# Review of a minibinder against the FMN-binding protein MioC

The starting design was a 94-residue minibinder set against MioC, an FMN-binding protein from Pasteurellaceae.

Target: MQKHLCLITGSTLGGAEYVAEHLQEVLKTQEISTALLHGPSWAEVENEPAWLIVTSTHGAGELPENLQPLFAEIQSQNLDLSDRRFAVVGLGNSDYDLFCNAVNIISKILMEKGAKPICDPLKIDVLEVDDQEQYAEDWIPTFLQHF

Starting binder: QREETINVTIDANNLTSEEFLDKMRAIARLDREFRKARRENGAPKVTIKIKIIQKGVTAEFERANGDLRLLPKVDKKKAGPLIKLALARRKDEQ

Predicted starting complex, target first:
Amino acid sequence: MQKHLCLITGSTLGGAEYVAEHLQEVLKTQEISTALLHGPSWAEVENEPAWLIVTSTHGAGELPENLQPLFAEIQSQNLDLSDRRFAVVGLGNSDYDLFCNAVNIISKILMEKGAKPICDPLKIDVLEVDDQEQYAEDWIPTFLQHF
Amino acid sequence: QREETINVTIDANNLTSEEFLDKMRAIARLDREFRKARRENGAPKVTIKIKIIQKGVTAEFERANGDLRLLPKVDKKKAGPLIKLALARRKDEQ
Repeated sequence: MQKHLCLITGSTLGGAEYVAEHLQEVLKTQEISTALLHGPSWAEVENEPAWLIVTSTHGAGELPENLQPLFAEIQSQNLDLSDRRFAVVGLGNSDYDLFCNAVNIISKILMEKGAKPICDPLKIDVLEVDDQEQYAEDWIPTFLQHF
Repeated sequence: QREETINVTIDANNLTSEEFLDKMRAIARLDREFRKARRENGAPKVTIKIKIIQKGVTAEFERANGDLRLLPKVDKKKAGPLIKLALARRKDEQ
């Protein structure tokens, strides 16, 4: 049976979306089907068993505005996500104290609801990385070992 | 490695917020296409310098490798609303 992965994105100016689009292309070469959802509602993702979340960090360490409603809804509901699996890719800037903090927020919310991390998160420092799409692609073999 | 710079000017005086954000998203897409061309075809690294003009105030930004960075010295107190929007939405979404 072909594995399936829901790609969930959040950013303001399109950075996370382009990384996710690139990863979708890569995953297709690995016989993994994908859905790609930008800033989705809970209803759009509630039946997806495995999530790859690609997110920037907004402001002083917050979720991007287009992901805040989803995670606020998840946090406010009495959900049991113990059969849910997830991984997180963060885009951030290491000049800030709360580098890639959206990764930490998302991981905490999901694990508090029982979701299982697939692997350690990837944090991409845009000050050090020349090609963030390639950098995320280079991580995919590690992700696949655990998926 | 060869490097190139492209200069873009946005006159924000007659734009709505949505029209302005659409232009900024188009620049982000162009930056991604330059990274793809570099990766796939050995094209030069391209930096996009963005000059935003509103009500006599200029803010300059640089976009490369997905990063939107403020170049030196804009008077943030005199900046118009779309320049302030760009400052709030710059790459350090951190």

On the binder's first helix, Arg29 and Arg32 lay against target Tyr18, while Arg32, Arg35 and Arg39 formed salt bridges with target Glu21, Glu133 and Asp131, respectively. Binder Asn65 and Asp67 met the target loop carrying Val126 and Asp130. The second helix and tail reached the loops around target Thr12, Thr57 and Tyr96.

All structures and binding outcomes here came from computation rather than experiment. Each candidate applied its edits to the current lead, the best binder up to that point.

## Candidate 1

Arg35 to Gly and Arg89 to Pro in the binder weakened predicted binding. These helical arginines had paired with target Glu133 and Glu65, respectively, and the variant could not be placed reliably. Lost charge pairing and helix disruption were both plausible causes.

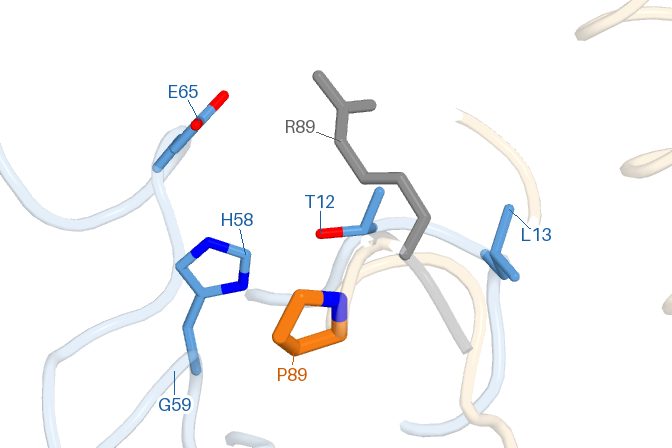
Arg89 to Pro, overlaid on the earlier pose, with the old side chain gray, the new one orange, and target Thr12, Leu13 and Glu65 blue. Here and below, any dashes link polar atoms that lie close in one sampled model; a bond that most other predictions lack is treated as absent in the text.

## Candidate 2

The modelled affinity with Arg38 to Tyr and Asn65 to Tyr trailed that of the current lead. Loop residue Asn65 had hydrogen-bonded to target Asp130, which Arg38 grazed. No dependable pose emerged, though bulky rings may have suited this acidic loop poorly.

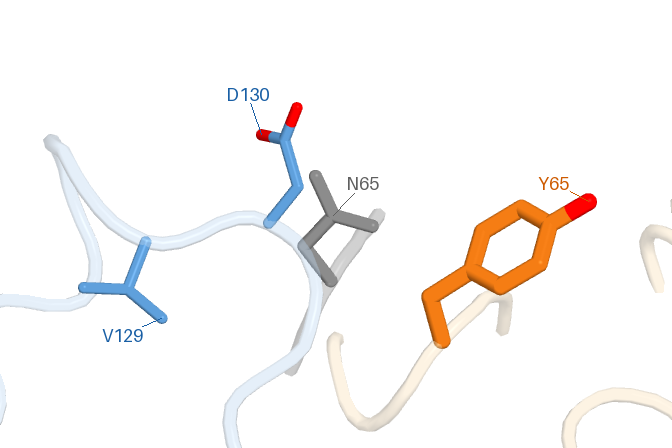
Asn65 to Tyr beside target Val129 and Asp130.

## Candidate 3

When Arg38 to Met and Glu93 to Met were introduced, the predicted verdict was impairment. Arg38 had only brushed target Asp130, and the tail's Glu93 the loops around target Thr12 and Thr57. Such faint contacts did not explain the loss, and the new pose was uncertain.

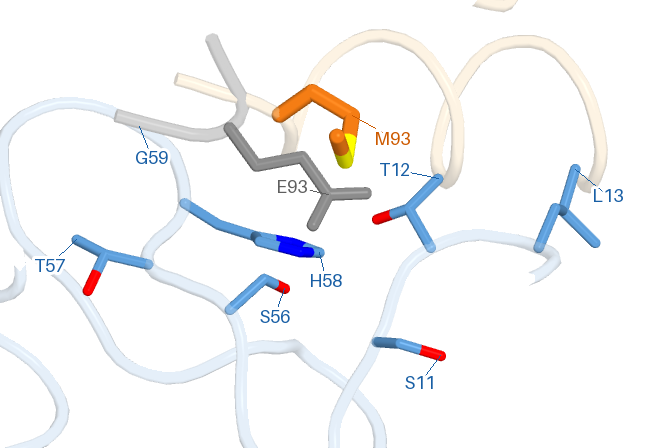
Glu93 to Met near target Thr12, Leu13, Ser56 and Thr57.

## Candidate 4

Asp67 to Ala with Arg89 to Leu returned a large predicted gain and became the current lead. On the second helix, Leu89 gave up the salt bridge to target Glu65 but still rested on target Thr12 and Leu13, a reasonable match for a nonpolar side chain. Strand residue Ala67 touched target Val126 more lightly and removed a negative charge near an acidic loop.

Either edit could have outweighed the hydrogen bonds lost from binder Asn65 to the target Asp130 backbone and from binder Arg90 to target Tyr96.

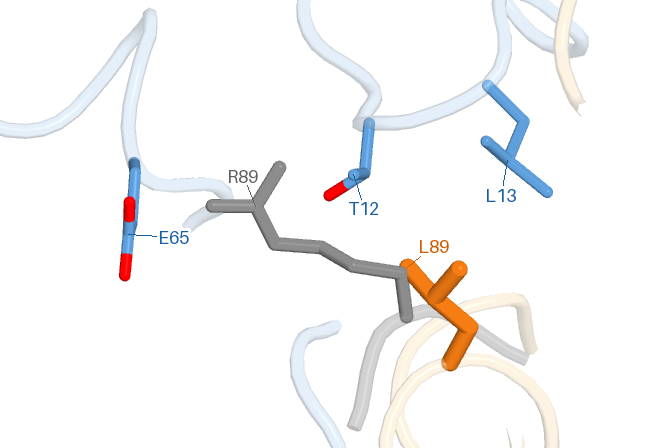
Arg89 to Leu beside target Thr12, Leu13 and Glu65.

## Candidate 5

With Arg32 to Tyr and Arg90 to Ala applied, computed binding went up, and both were carried forward. Tyr32 stayed against target Tyr18 and traded the salt bridge with target Glu21 for packing against target Glu133. Position 90 remained marginal, skimming target Asn93 instead of Tyr96. Aromatic packing may have helped, but neither edit was tested alone.

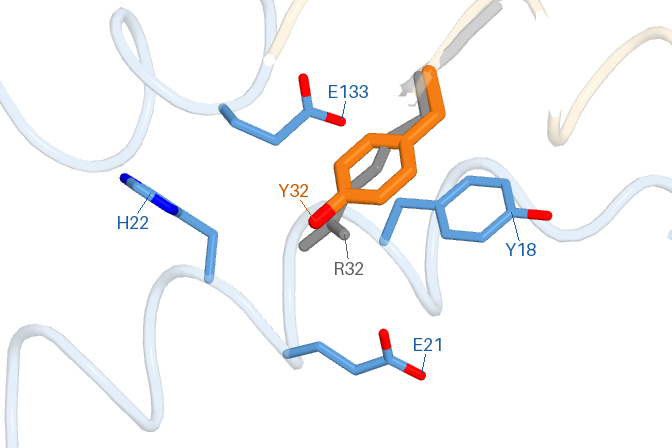
Arg32 to Tyr among target Tyr18, Glu21, His22 and Glu133.

## Candidate 6

Arg25 to Asn with Arg35 to Lys was predicted to leave the binder holding far less tightly. On the first helix, the shorter Asn25 lost arginine's hydrogen bond to the target Thr12 backbone and most of its contact with target Leu13. Lys35 kept the bridge to target Glu133 and added a hydrogen bond to target Gln132, making position 25 the likelier cause.

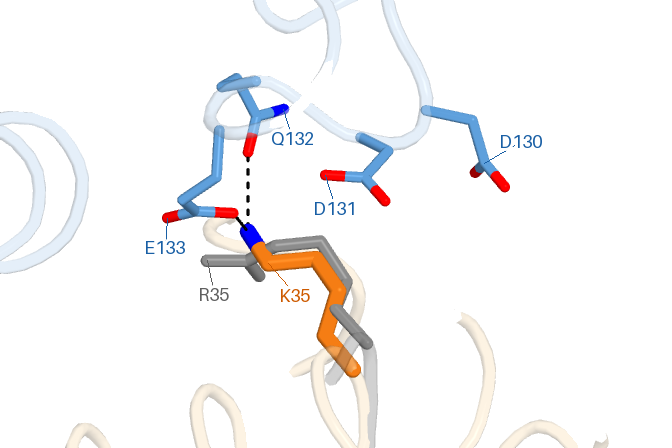
Arg35 to Lys near target Gln132 and Glu133.

## Candidate 7

Arg35 to Gln and Asp92 to Met sharply weakened modelled binding. Glutamine lacked the charge that had paired with target Glu133. Methionine's side chain could not be expected to replace Asp92's hydrogen bond to the target Gly59 backbone. Without a trustworthy pose, both explanations stayed tentative.

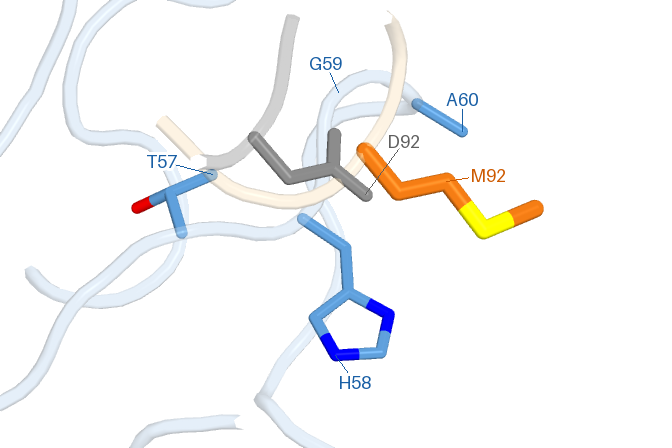
Asp92 to Met beside target His58 and Gly59.

## Candidate 8

The affinity expected from Arg38 to Tyr and Arg69 to Val fell far below the current lead's. Arg38 had hydrogen-bonded to the target Asp130 backbone, and strand residue Arg69 had leaned on target Leu127. Neither replacement held a lasting contact, suggesting that arginine's reach and charge suited this loop.

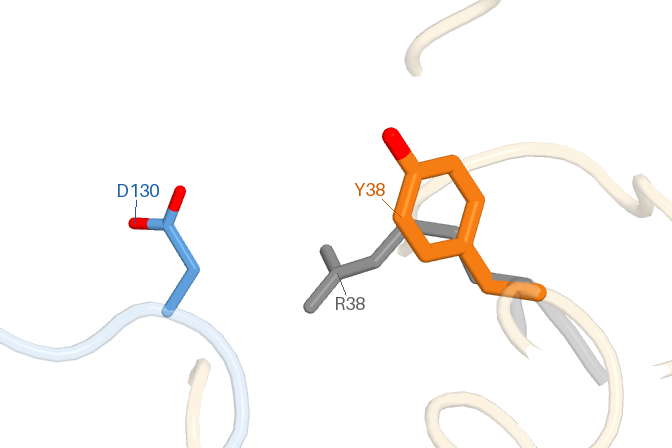
Arg38 to Tyr near target Asp130.

## Candidate 9

Introducing Tyr32 to Leu and Gln94 to Ser impaired predicted binding. Leu32 still met target Tyr18 and Glu133. The terminal Ser94, however, left glutamine's place against target Leu91, Gly92, Asn93 and Val126 and only skimmed the target Thr12 loop. That lost packing, or the missing ring at 32, may have been responsible.

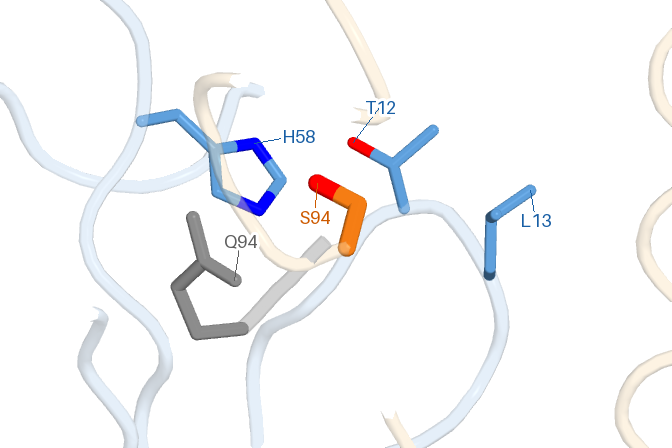
Gln94 to Ser near target Thr12, Leu13 and His58, with the old binder overlaid on the new pose.

## Candidate 10

For Leu89 to His with Gln94 to Thr, the computed verdict was a loss. His89 stayed on target Thr12 and Leu13, hydrogen-bonded to the former and reached target His58, while Thr94 disengaged. The pose also shifted and gained first-helix contacts, so the added interactions apparently did not repay the loss of leucine or the terminal packing.

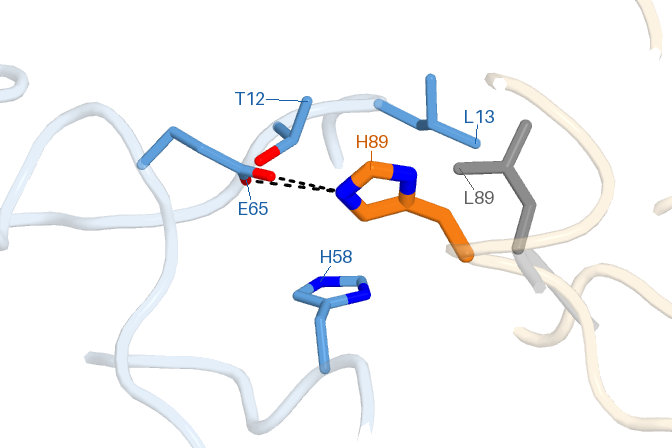
Leu89 to His among target Thr12, Leu13, His58 and Glu65.

## Candidate 11

With Ala28 to Val and Arg29 to Trp applied, predicted binding stayed about flat, and the current lead stood. Val28 made fuller contact with target Leu13 and Tyr18, and Trp29 lay on the latter as arginine had. Extra nonpolar bulk on this part of the first helix brought no evident net benefit.

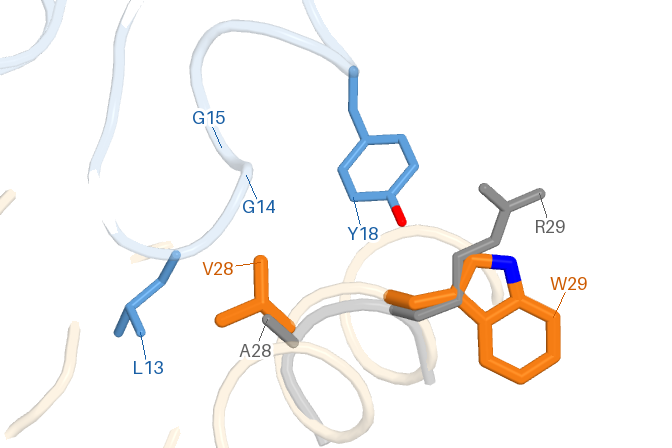
Ala28 to Val and Arg29 to Trp beside target Leu13 and Tyr18.

## Candidate 12

Glu60 to Tyr with Glu93 to Ala was expected to leave the binder holding more tightly, and became the current lead. Glu93 had merely grazed target Leu13. Ala93 settled against target Leu91, Gly92 and Val126, with a backbone hydrogen bond to target Ser56, while binder Gln94 gained backbone hydrogen bonds with target Ser11 and Leu13.

A small side chain plausibly let the tail seat closely. Strand position 60 stayed off the interface, though an indirect contribution remained possible.

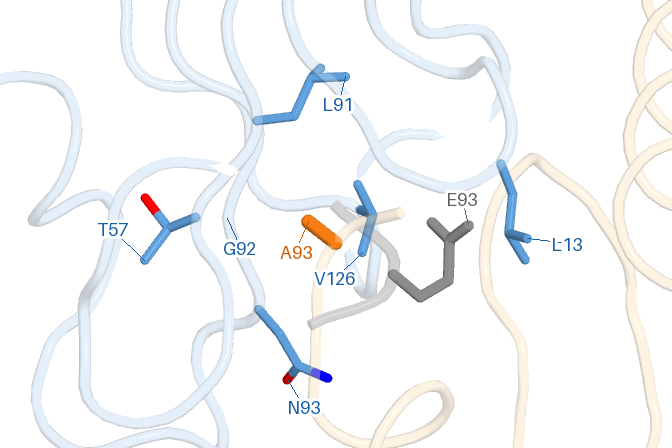
Glu93 to Ala among target Leu13, Leu91, Gly92 and Val126.

## Candidate 13

Arg39 to Lys and Asp92 to Ala greatly weakened computed binding. Lys39 kept the bridge to target Asp131 and hydrogen-bonded to target Gln134, but lost arginine's packing against both. Binder Arg38 also released the target Asp130 backbone. Ala92 gave up hydrogen bonds to target His58 and Gly59, so either site could have contributed.

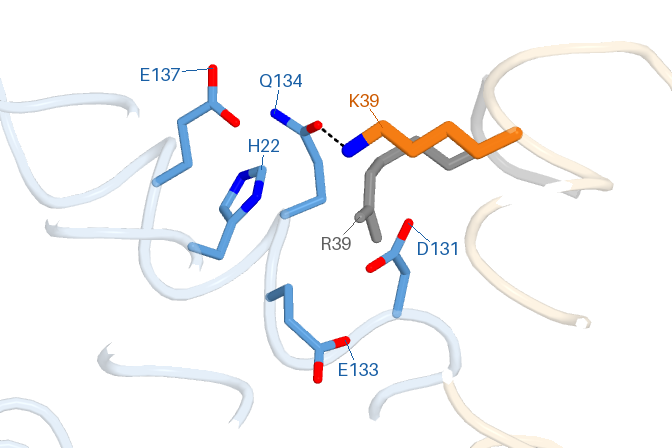
Arg39 to Lys near target Asp131 and Gln134.

## Candidate 14

The predicted affinity with Arg39 to Lys and Asp92 to Glu lagged far behind the current lead's. Glu92 preserved the hydrogen bond to target Gly59 and contact with target His58, though not the bond to it. Packing at 39 was again lost, along with binder Arg35's contact with target Asp131 and Arg38's bond to target Asp130. The repetition cast suspicion on lysine without isolating it.

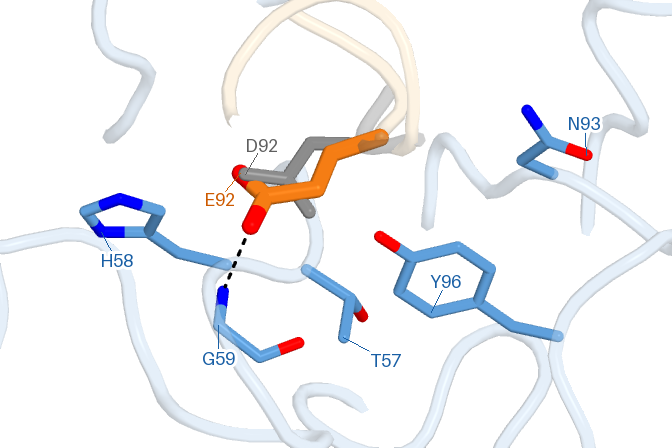
Asp92 to Glu beside target His58 and Gly59.

## Candidate 15

When Leu21 to Tyr and Asp92 to Asn were introduced, the predicted verdict was little change, and neither was kept. On the first helix, Tyr21 pressed more fully against target Thr12 and Leu13. Asn92 lay against target Thr57 and His58 without aspartate's hydrogen bonds. Either those bonds were dispensable or new contacts offset them.

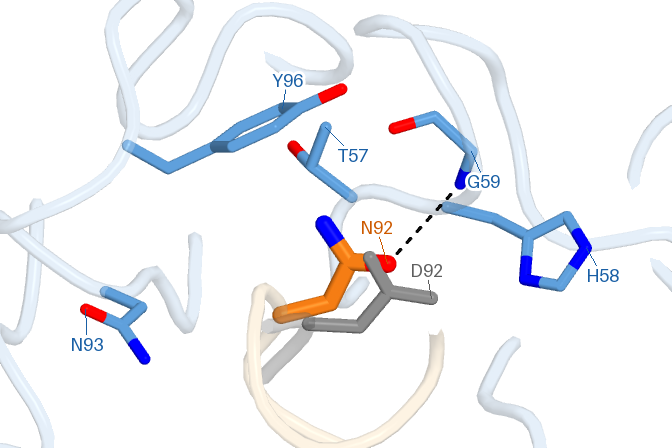
Asp92 to Asn near target Thr57, His58 and Gly59.

## The final design and what MioC wants

Candidate 12 was the best overall, with predicted binding far better than the start. It carried Arg32 to Tyr, Glu60 to Tyr, Asp67 to Ala, Arg89 to Leu, Arg90 to Ala and Glu93 to Ala.

Final binder: QREETINVTIDANNLTSEEFLDKMRAIARLDYEFRKARRENGAPKVTIKIKIIQKGVTAYFERANGALRLLPKVDKKKAGPLIKLALALAKDAQ

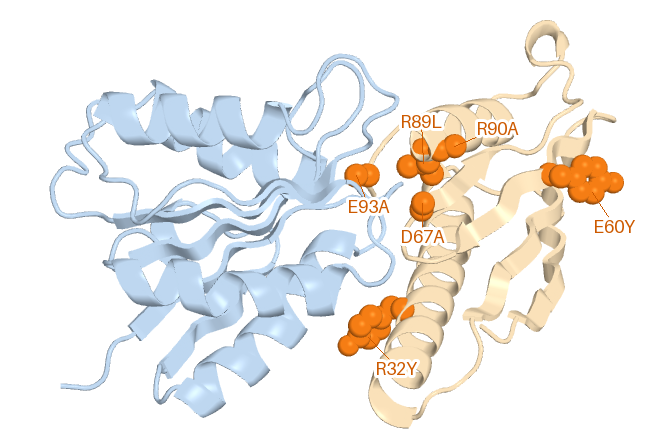
The final complex, with the target pale blue, the binder pale orange and side chains changed from the start as orange spheres.

The predictions favored arginines at binder positions 35, 38 and 39, with a compact, polar Asn65, facing the acidic target stretch from Asp130 to Glu133. They also favored an aromatic residue at 32 against target Tyr18, and a long Arg25 and nonpolar Leu89 at target Thr12 and Leu13. Alanine suited positions 67 and 93 near target Val126, with the tail bonding through its backbone and aspartate, or perhaps asparagine, at 92 beside target His58.

Because edits came in pairs, these preferences remained inferences. The predictions argued against replacing the arginines at 25, 35, 38 or 39, even with lysine where it was tried, and against glycine or proline in the contacting helices, histidine at 89, long side chains at 93 and a shortened Gln94.